The target was the flagellar protein FliS from a Spirochaetaceae bacterium.

Target sequence: MAIRINYEDDIFLLQTMIKTTRAAVQLDVDGELFRDKIIEDLMFIHTTVQKLFRGLHENRKLLRRTEYLRSIMLAKSALIEVLEICLDSSSPLYAHLASYTARLRACRAEHHEDIDDIRTVLQHGDGDEPDDEDVVSQEEFLSLLQQDEDESAQD

Starting minibinder sequence: MSKKAKKFLEEAIEALKKGDKKAIKKLKKKAEEIVDDGEAEDLYDALEELAEAMGADELGEVIEAFRSKDDPKKTKKFAEKLLDYLEKQ

Computed backbone of the complex, before any changes:
Amino acid sequence: MAIRINYEDDIFLLQTMIKTTRAAVQLDVDGELFRDKIIEDLMFIHTTVQKLFRGLHENRKLLRRTEYLRSIMLAKSALIEVLEICLDSSSPLYAHLASYTARLRACRAEHHEDIDDIRTVLQHGDGDEPDDEDVVSQEEFLSLLQQDEDESAQD
Amino acid sequence: MSKKAKKFLEEAIEALKKGDKKAIKKLKKKAEEIVDDGEAEDLYDALEELAEAMGADELGEVIEAFRSKDDPKKTKKFAEKLLDYLEKQ
């Protein structure tokens, strides 16, 4: 029996962590208190959001996929807000996070691109699939990609 | 929790729910007085209960981090920023 992905619990955890991280970056009076924790939390949030987004992209028949895509888009938007605060040179955090600037900018750019992709999917709907030839091939490839990822993770 | 901190909490909940900017400004000064009186731990207890009352569950870890820092100057600034944070919600 395949392990079930619990998007609902993971999305809730992400939303909670993003809210907490946003509060930390907004309330850190002199930028010293949360420096290391902010980076750890941002990278965990980023990695987890991307894992869930990739899974939603590959799992096109997932029950409630559209709902989860909307939730991930909102999480990405909230994460971008936090990244903007961290990348603001007038923020007390900026100097403390300077060695991470390029990485944070790359994360921000990835989420902006993904939001555009999600908006396209939501506009056209999940059930609006192309011709049979393309749909079958794409589903088969997504299935194979999931198997390949599992074999690679065995490193 | 001290009487000062309990009164601060009750007044802060009322002021934030009503959006009373003058009351919030006075509460910032009351928080500073509580810290200046050496009662920062009671202030943090009040701030935790305030965050709960305002539905700001995200604040718990942030409040605890400042409590653990135990720096009166930072505590006074934090309390002011926290009230502004909750006002904007």
């Amino acid at each position: 029996m395949a392990i079930r992905i619990n998007y609902e619990d993971d999305i809730f955890l992400l939303q909670t962590m993003i809210k907490t991280t946003r509060a930390a970056v907004q309330l850190d009076v002199d930028g010293e208190l949360f420096r290391d924790k902010i980076i750890e939390d941002l990278m965990f949030i980023h990695t987890t959001v991307q894992k869930l987004f990739r899974g939603l992209h590959e799992n096109r028949k997932l029950l409630r996929r559209t709902e989860y895509l909307r939730s991930i888009m909102l999480a990405k938007s909230a994460l971008i807000e936090v990244l903007e605060i961290c990348l603001d040179s007038s923020s007390p955090l900026y100097a403390h996070l300077a060695s991470y600037t390029a990485r944070l900018r790359a994360c921000r750019a990835e989420h902006h691109e993904d939001i555009d992709d999600i908006r396209t999917v939501l506009q056209h709907g999940d059930g609006d699939e192309p011709d049979d030839e393309d749909v079958v091939s794409q589903e088969e490839f997504l299935s194979l990609l999931q198997q390949d990822e599992d074999e690679s993770a065995q490193d | 929790m001290s009487k000062k901190a309990k009164k601060f909490l009750e007044e802060a909940i009322e002021a934030l729910k009503k959006g009373d900017k003058k009351a919030i400004k006075k509460l910032k000064k009351k928080a500073e007085e509580i810290v200046d009186d050496g009662e920062a731990e009671d202030l943090y207890d009040a701030l935790e209960e305030l965050a709960e009352a305002m539905g700001a569950d995200e604040l718990g870890e942030v409040i605890e981090a400042f409590r653990s820092k135990d720096d009166p100057k930072k505590t006074k600034k934090f309390a002011e920023k926290l009230l502004d944070y909750l006002e904007k919600q």

All structures and binding effects described here were predicted by computation, not measured.

## Variant 1

With glutamate in place of the binder's Val62, methionine in place of Ala65, lysine in place of Phe66 and glutamate in place of Tyr85, computed binding fell sharply. The original side chains, on helices 4 and 5, had covered a largely nonpolar target patch including Ala23, Ala24, Leu27 and Phe34. The variant could not be placed reliably, plausibly because charges were costly to bury there.

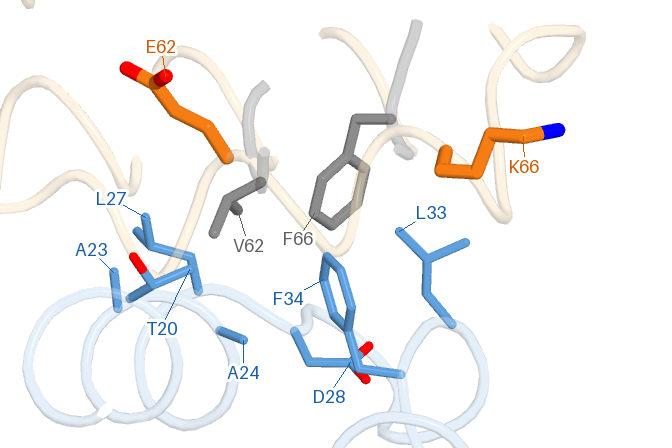
Lysine in place of Phe66 and glutamate in place of Val62, overlaid on the earlier pose near target Leu27 and Phe34, with old side chains gray, new ones orange and target residues blue. Dashes in these pictures mark polar contacts in a single prediction; the description keeps to bonds found in a majority of the models.

## Variant 2

Isoleucine in place of the binder's Glu48 left computed binding essentially unchanged. Neither side chain at this helix 3 position made lasting contact with the target, and the starting sequence remained the working design.

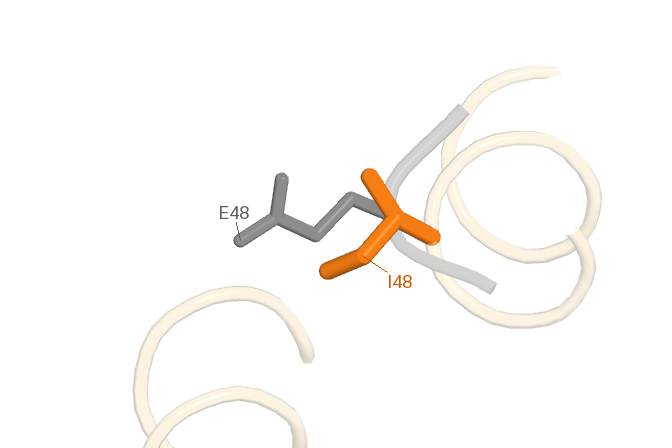
Isoleucine in place of Glu48, with no target residue near enough to draw.

## Variant 3

The binder with glutamate in place of Asp37 and proline in place of Glu61 was predicted to bind more tightly, and became the working design. Position 37, on helix 2, had no lasting target contact either way. On helix 4, proline kept the contact with target Thr20 but gave up a salt bridge to target Lys37, while the binder's Lys81 gained contact with target Leu27. A small shift in fit may have helped, but neither substitution was tested alone.

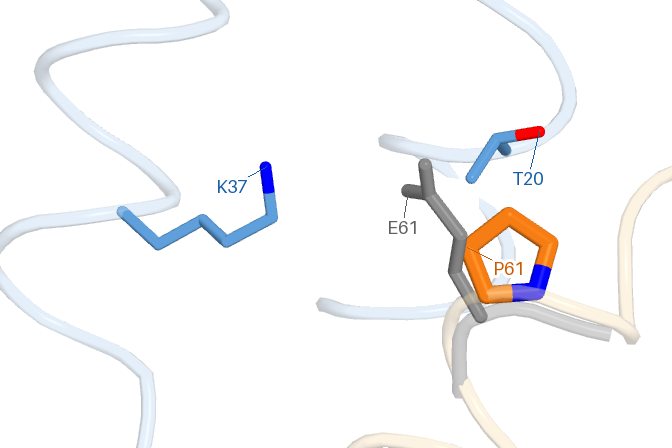
Proline in place of Glu61, beside target Thr20 and Lys37.

## Variant 4

Leucine in place of the binder's Glu58 had a strongly negative predicted effect. This helix 4 glutamate had lain against target Lys19 and Thr20, forming a salt bridge with the former and a backbone hydrogen bond with the latter. Leucine's side chain offered no charge or hydrogen bonding, which probably explained why no dependable pose emerged.

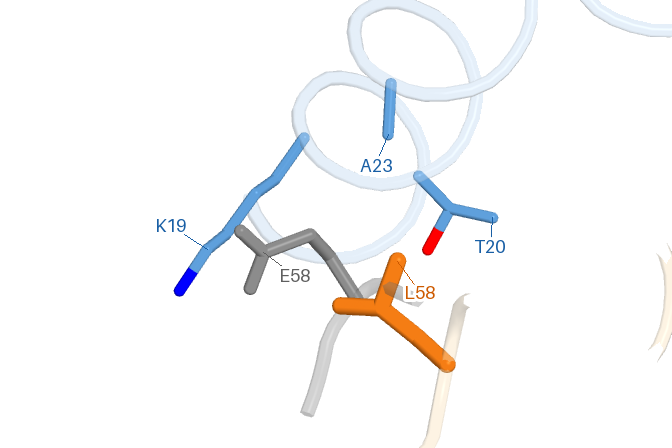
Leucine in place of Glu58, near target Lys19, Thr20 and Ala23.

## Variant 5

Computed binding went up with arginine in place of the binder's Lys74, on helix 5. Lysine had paired with Asp30 in a target loop, whereas arginine formed salt bridges with both Asp30 and Glu32, presumably helped by its broad guanidinium group. The substitution joined the working design.

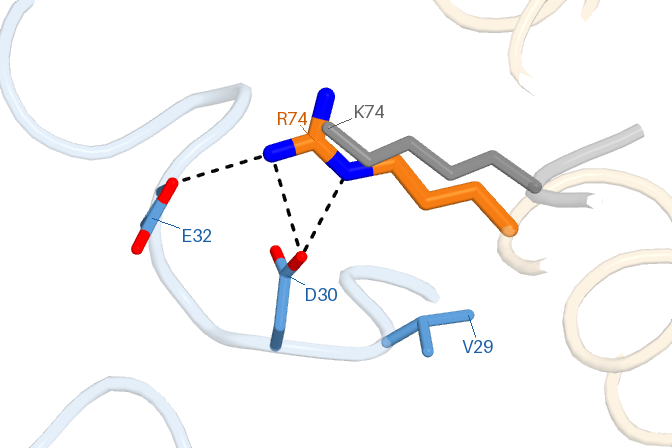
Arginine in place of Lys74, by target Val29, Asp30 and Glu32.

## Variant 6

With isoleucine in place of Val62, the binder was predicted to bind much more weakly. Both side chains touched target Ala23, Ala24, Leu27 and Phe34, so the contacts did not explain the loss. The extra carbon may have been hard to accommodate with these particular neighbors.

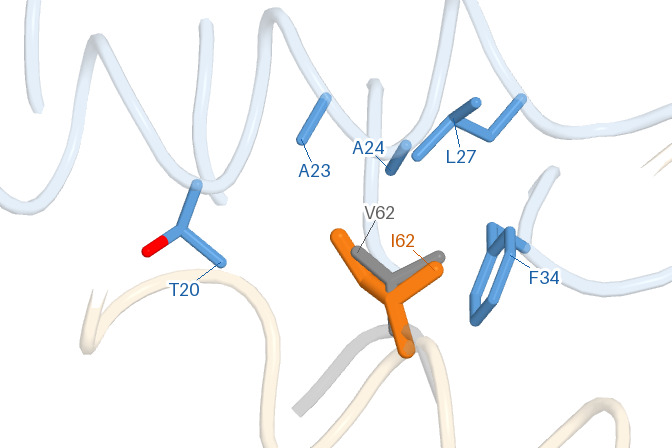
Isoleucine in place of Val62, among target Ala23, Ala24, Leu27 and Phe34.

## Variant 7

This binder had isoleucine in place of both Val62 and Ala65, alanine in place of Phe66 and lysine in place of Arg74. The predicted effect was positive, and all four substitutions entered the working design.

Ile62 now met target Thr20, Ala24 and Phe34, and Ile65 reached target Lys37 as well as Phe34. Phe66 had spanned target Leu27, Val29, Leu33 and Phe34. Alanine touched only Phe34, but the binder's Phe78 gained contact with target Leu33 and Phe34. The restored Lys74 lay against target Val29 and paired with Glu32, while the binder's Lys77 took up target Asp30.

Since Ile62 alone had been unfavorable, its effect seemed to depend on its surroundings. Removing the ring at position 66 may have let the helices settle differently, though no single substitution could be credited.

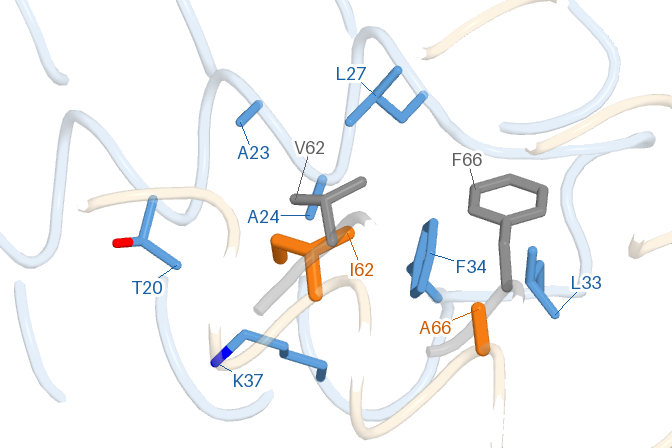
Isoleucine in place of Val62 and alanine in place of Phe66, near target Ala24, Leu27, Leu33 and Phe34.

## Variant 8

Alanine in place of the binder's Pro61 made no appreciable difference to predicted binding. By now proline only grazed target Lys37, and alanine made no lasting contact, suggesting that the position contributed little directly. Proline was retained.

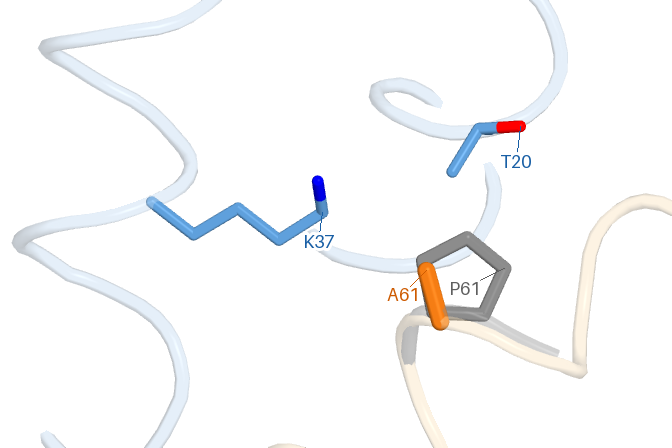
Alanine in place of Pro61, near target Thr20 and Lys37.

## Variant 9

Aspartate in place of the binder's Glu58, glutamine in place of Ile65, valine in place of Ala66 and leucine in place of Phe78 together sent computed binding steeply down. The shorter Asp58 still touched target Lys19 but lost the salt bridge and the hydrogen bond to Thr20. Leu78 only brushed target Leu33, where the ring had covered Leu27, Leu33 and Phe34. Positions 65 and 66 kept their partners, so lost reach at 58 and 78 seemed the likelier cause.

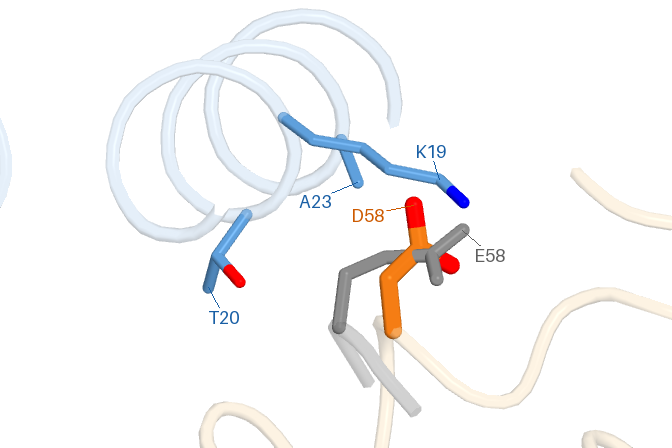
Aspartate in place of Glu58, near target Lys19, Thr20 and Ala23.

## Variant 10

Predicted binding was much weaker with leucine in place of the binder's Ile65, glutamate in place of Lys74, methionine in place of Phe78 and aspartate in place of Lys81. Leu65 kept the same partners, but Met78 made only glancing contact with target Leu27 and Phe34. Glu74 lost the salt bridge to target Glu32, and Asp81 lost lysine's hydrogen bond to the backbone of target Asp28. Acids facing an acidic loop probably compounded the poorer packing.

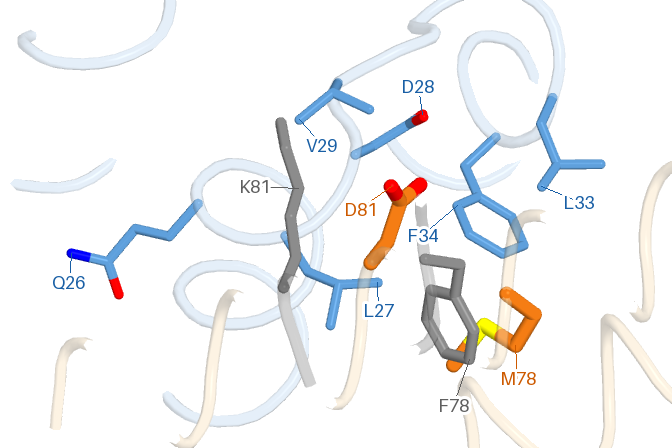
Aspartate in place of Lys81 and methionine in place of Phe78, near target Leu27, Asp28, Val29 and Phe34.

## Variant 11

Phenylalanine in place of the binder's Leu59, with arginine in place of Lys81, lowered computed binding greatly. Leu59, on helix 4, had lightly touched target Ala23 and Leu27, and Lys81 had rested on Leu27 while bonding to the Asp28 backbone. No trustworthy pose was obtained. Either larger side chain might have disturbed the fit, even though position 81 stayed positive.

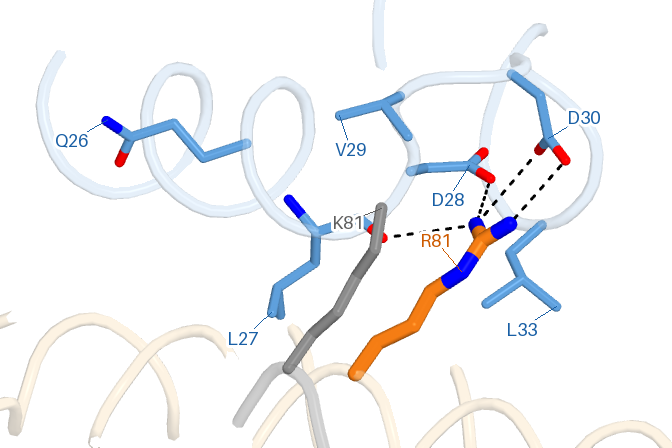
Arginine in place of Lys81, beside the target stretch from Gln26 to Asp30.

## Variant 12

The predicted effect of aspartate in place of the binder's Glu58, serine in place of Lys74, leucine in place of Phe78 and lysine in place of Tyr85 was strongly negative. The original residues had supplied salt bridges to target Lys19 and Glu32 and aromatic cover for Leu27. With all of these altered, the binder's placement became uncertain, and the individual effects could not be separated.

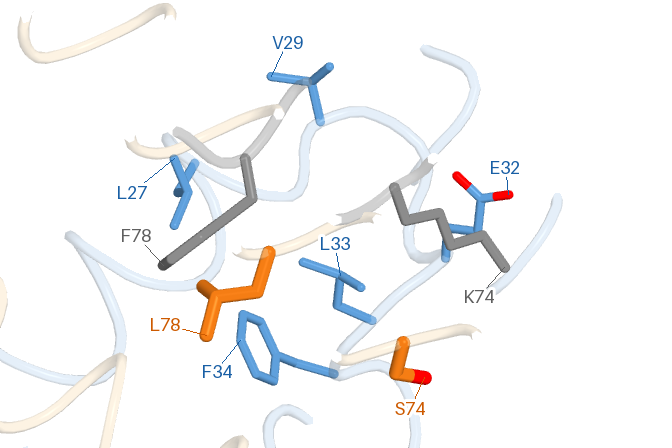
Leucine in place of Phe78 and serine in place of Lys74, near target Leu27, Val29, Glu32 and Phe34.

## Variant 13

Given leucine in place of Ala56 and phenylalanine in place of Lys69, the binder was predicted to bind more weakly. Loop position 56 made no lasting target contact in either form. On helix 4, Phe69 added target Phe34 to lysine's contact with Leu33. However, the binder's Lys74 and Lys77 both left target Val29, and salt bridges to the acidic loop rearranged, which may have outweighed the added packing.

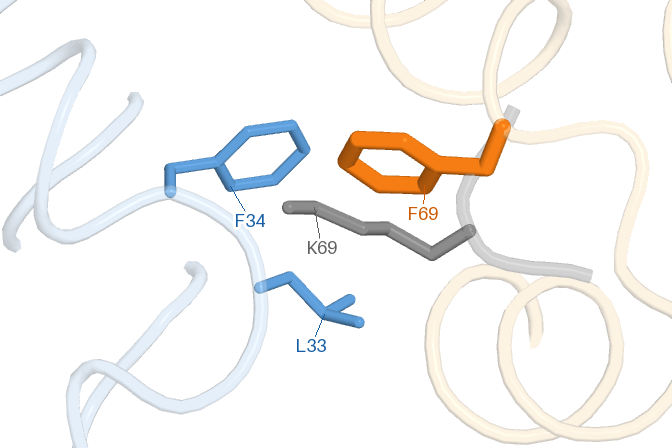
Phenylalanine in place of Lys69, against target Leu33 and Phe34.

## Variant 14

Computed binding dropped markedly with tyrosine in place of the binder's Ile62 and threonine in place of Tyr85. Tyr62 kept isoleucine's partners, reached target Lys37 and hydrogen bonded to target Asp41. Thr85, however, held only target Leu27, losing Ala23 and Gln26, and the binder's Glu58, Ala66 and Phe78 also lost packing. Bulk at 62, the missing ring at 85, or both could have been responsible.

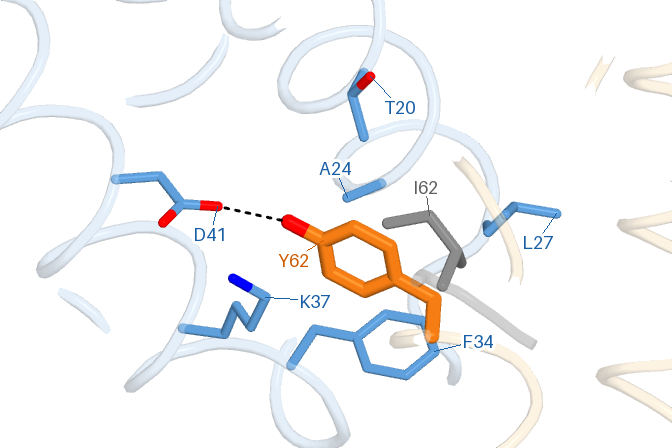
Tyrosine in place of Ile62, near target Thr20, Phe34, Lys37 and Asp41.

## Variant 15

Arginine in place of the binder's Pro61 and histidine in place of Tyr85 had a negative predicted effect. Where proline had been almost clear of the target, arginine brought a positive charge close to target Lys37. Histidine, like threonine before it, kept target Leu27 but not Ala23 or Gln26. Repulsion and reduced coverage were both plausible costs.

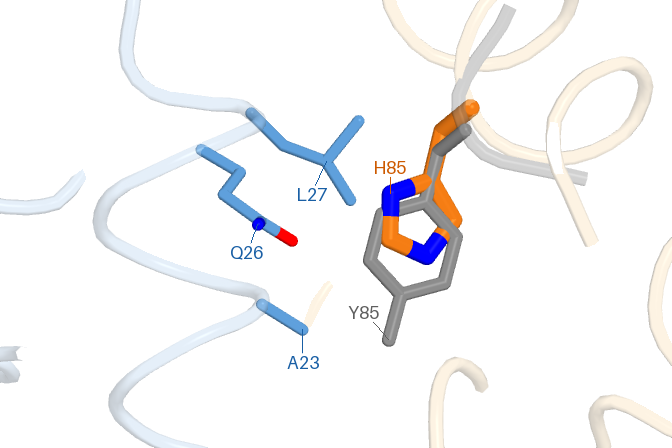
Histidine in place of Tyr85, near target Ala23, Gln26 and Leu27.

## Variant 16

With glutamate in place of the binder's Leu59 and leucine in place of Lys81, computed binding went far down. The variant had no well-defined pose. Glutamate may have put a charge beside nonpolar target Ala23 and Leu27, and leucine could not supply lysine's hydrogen bond to the target Asp28 backbone.

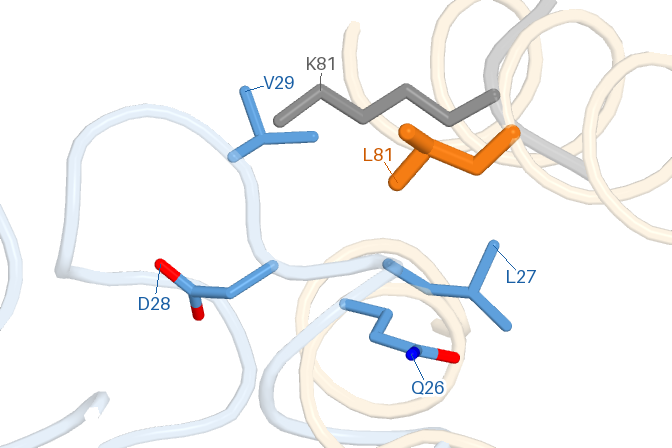
Leucine in place of Lys81, overlaid on the earlier pose near target Gln26, Leu27, Asp28 and Val29.

## What the predictions favored

Variant 7 was the best design overall, predicted to bind much more tightly than the start and with a confidently modelled interface. It differed from the start by Glu37, Pro61, Ile62, Ile65 and Ala66.

Final sequence: MSKKAKKFLEEAIEALKKGDKKAIKKLKKKAEEIVDEGEAEDLYDALEELAEAMGADELGPIIEIARSKDDPKKTKKFAEKLLDYLEKQ

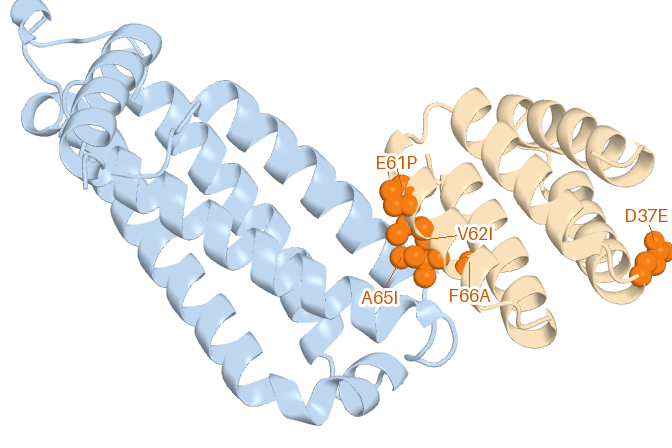
The final complex, with the target pale blue, the binder pale orange and side chains that differ from the start shown as orange spheres.

The predictions favored a nonpolar center on binder helices 4 and 5. Ile62, Ile65 and a small Ala66 worked as a set around target Phe34. Large aromatics suited position 78, over target Leu27, Leu33 and Phe34, and position 85, over Ala23, Gln26 and Leu27. The binder's Leu82 and Lys69 added contact with target Leu27 and Leu33, respectively.

At the edges, they favored glutamate at binder position 58, long enough to engage target Lys19 and Thr20, and positive side chains at 74, 77 and 81, facing the target loop from Asp28 to Glu32.

The things to avoid were charges in the nonpolar center, acids facing that loop, a positive charge near target Lys37, smaller side chains at 58, 78 or 85, and enlarging position 62 on its own. Most of these cautions came from combined substitutions and so remained inferences, with the clearest single-position evidence at 58, 62 and 74.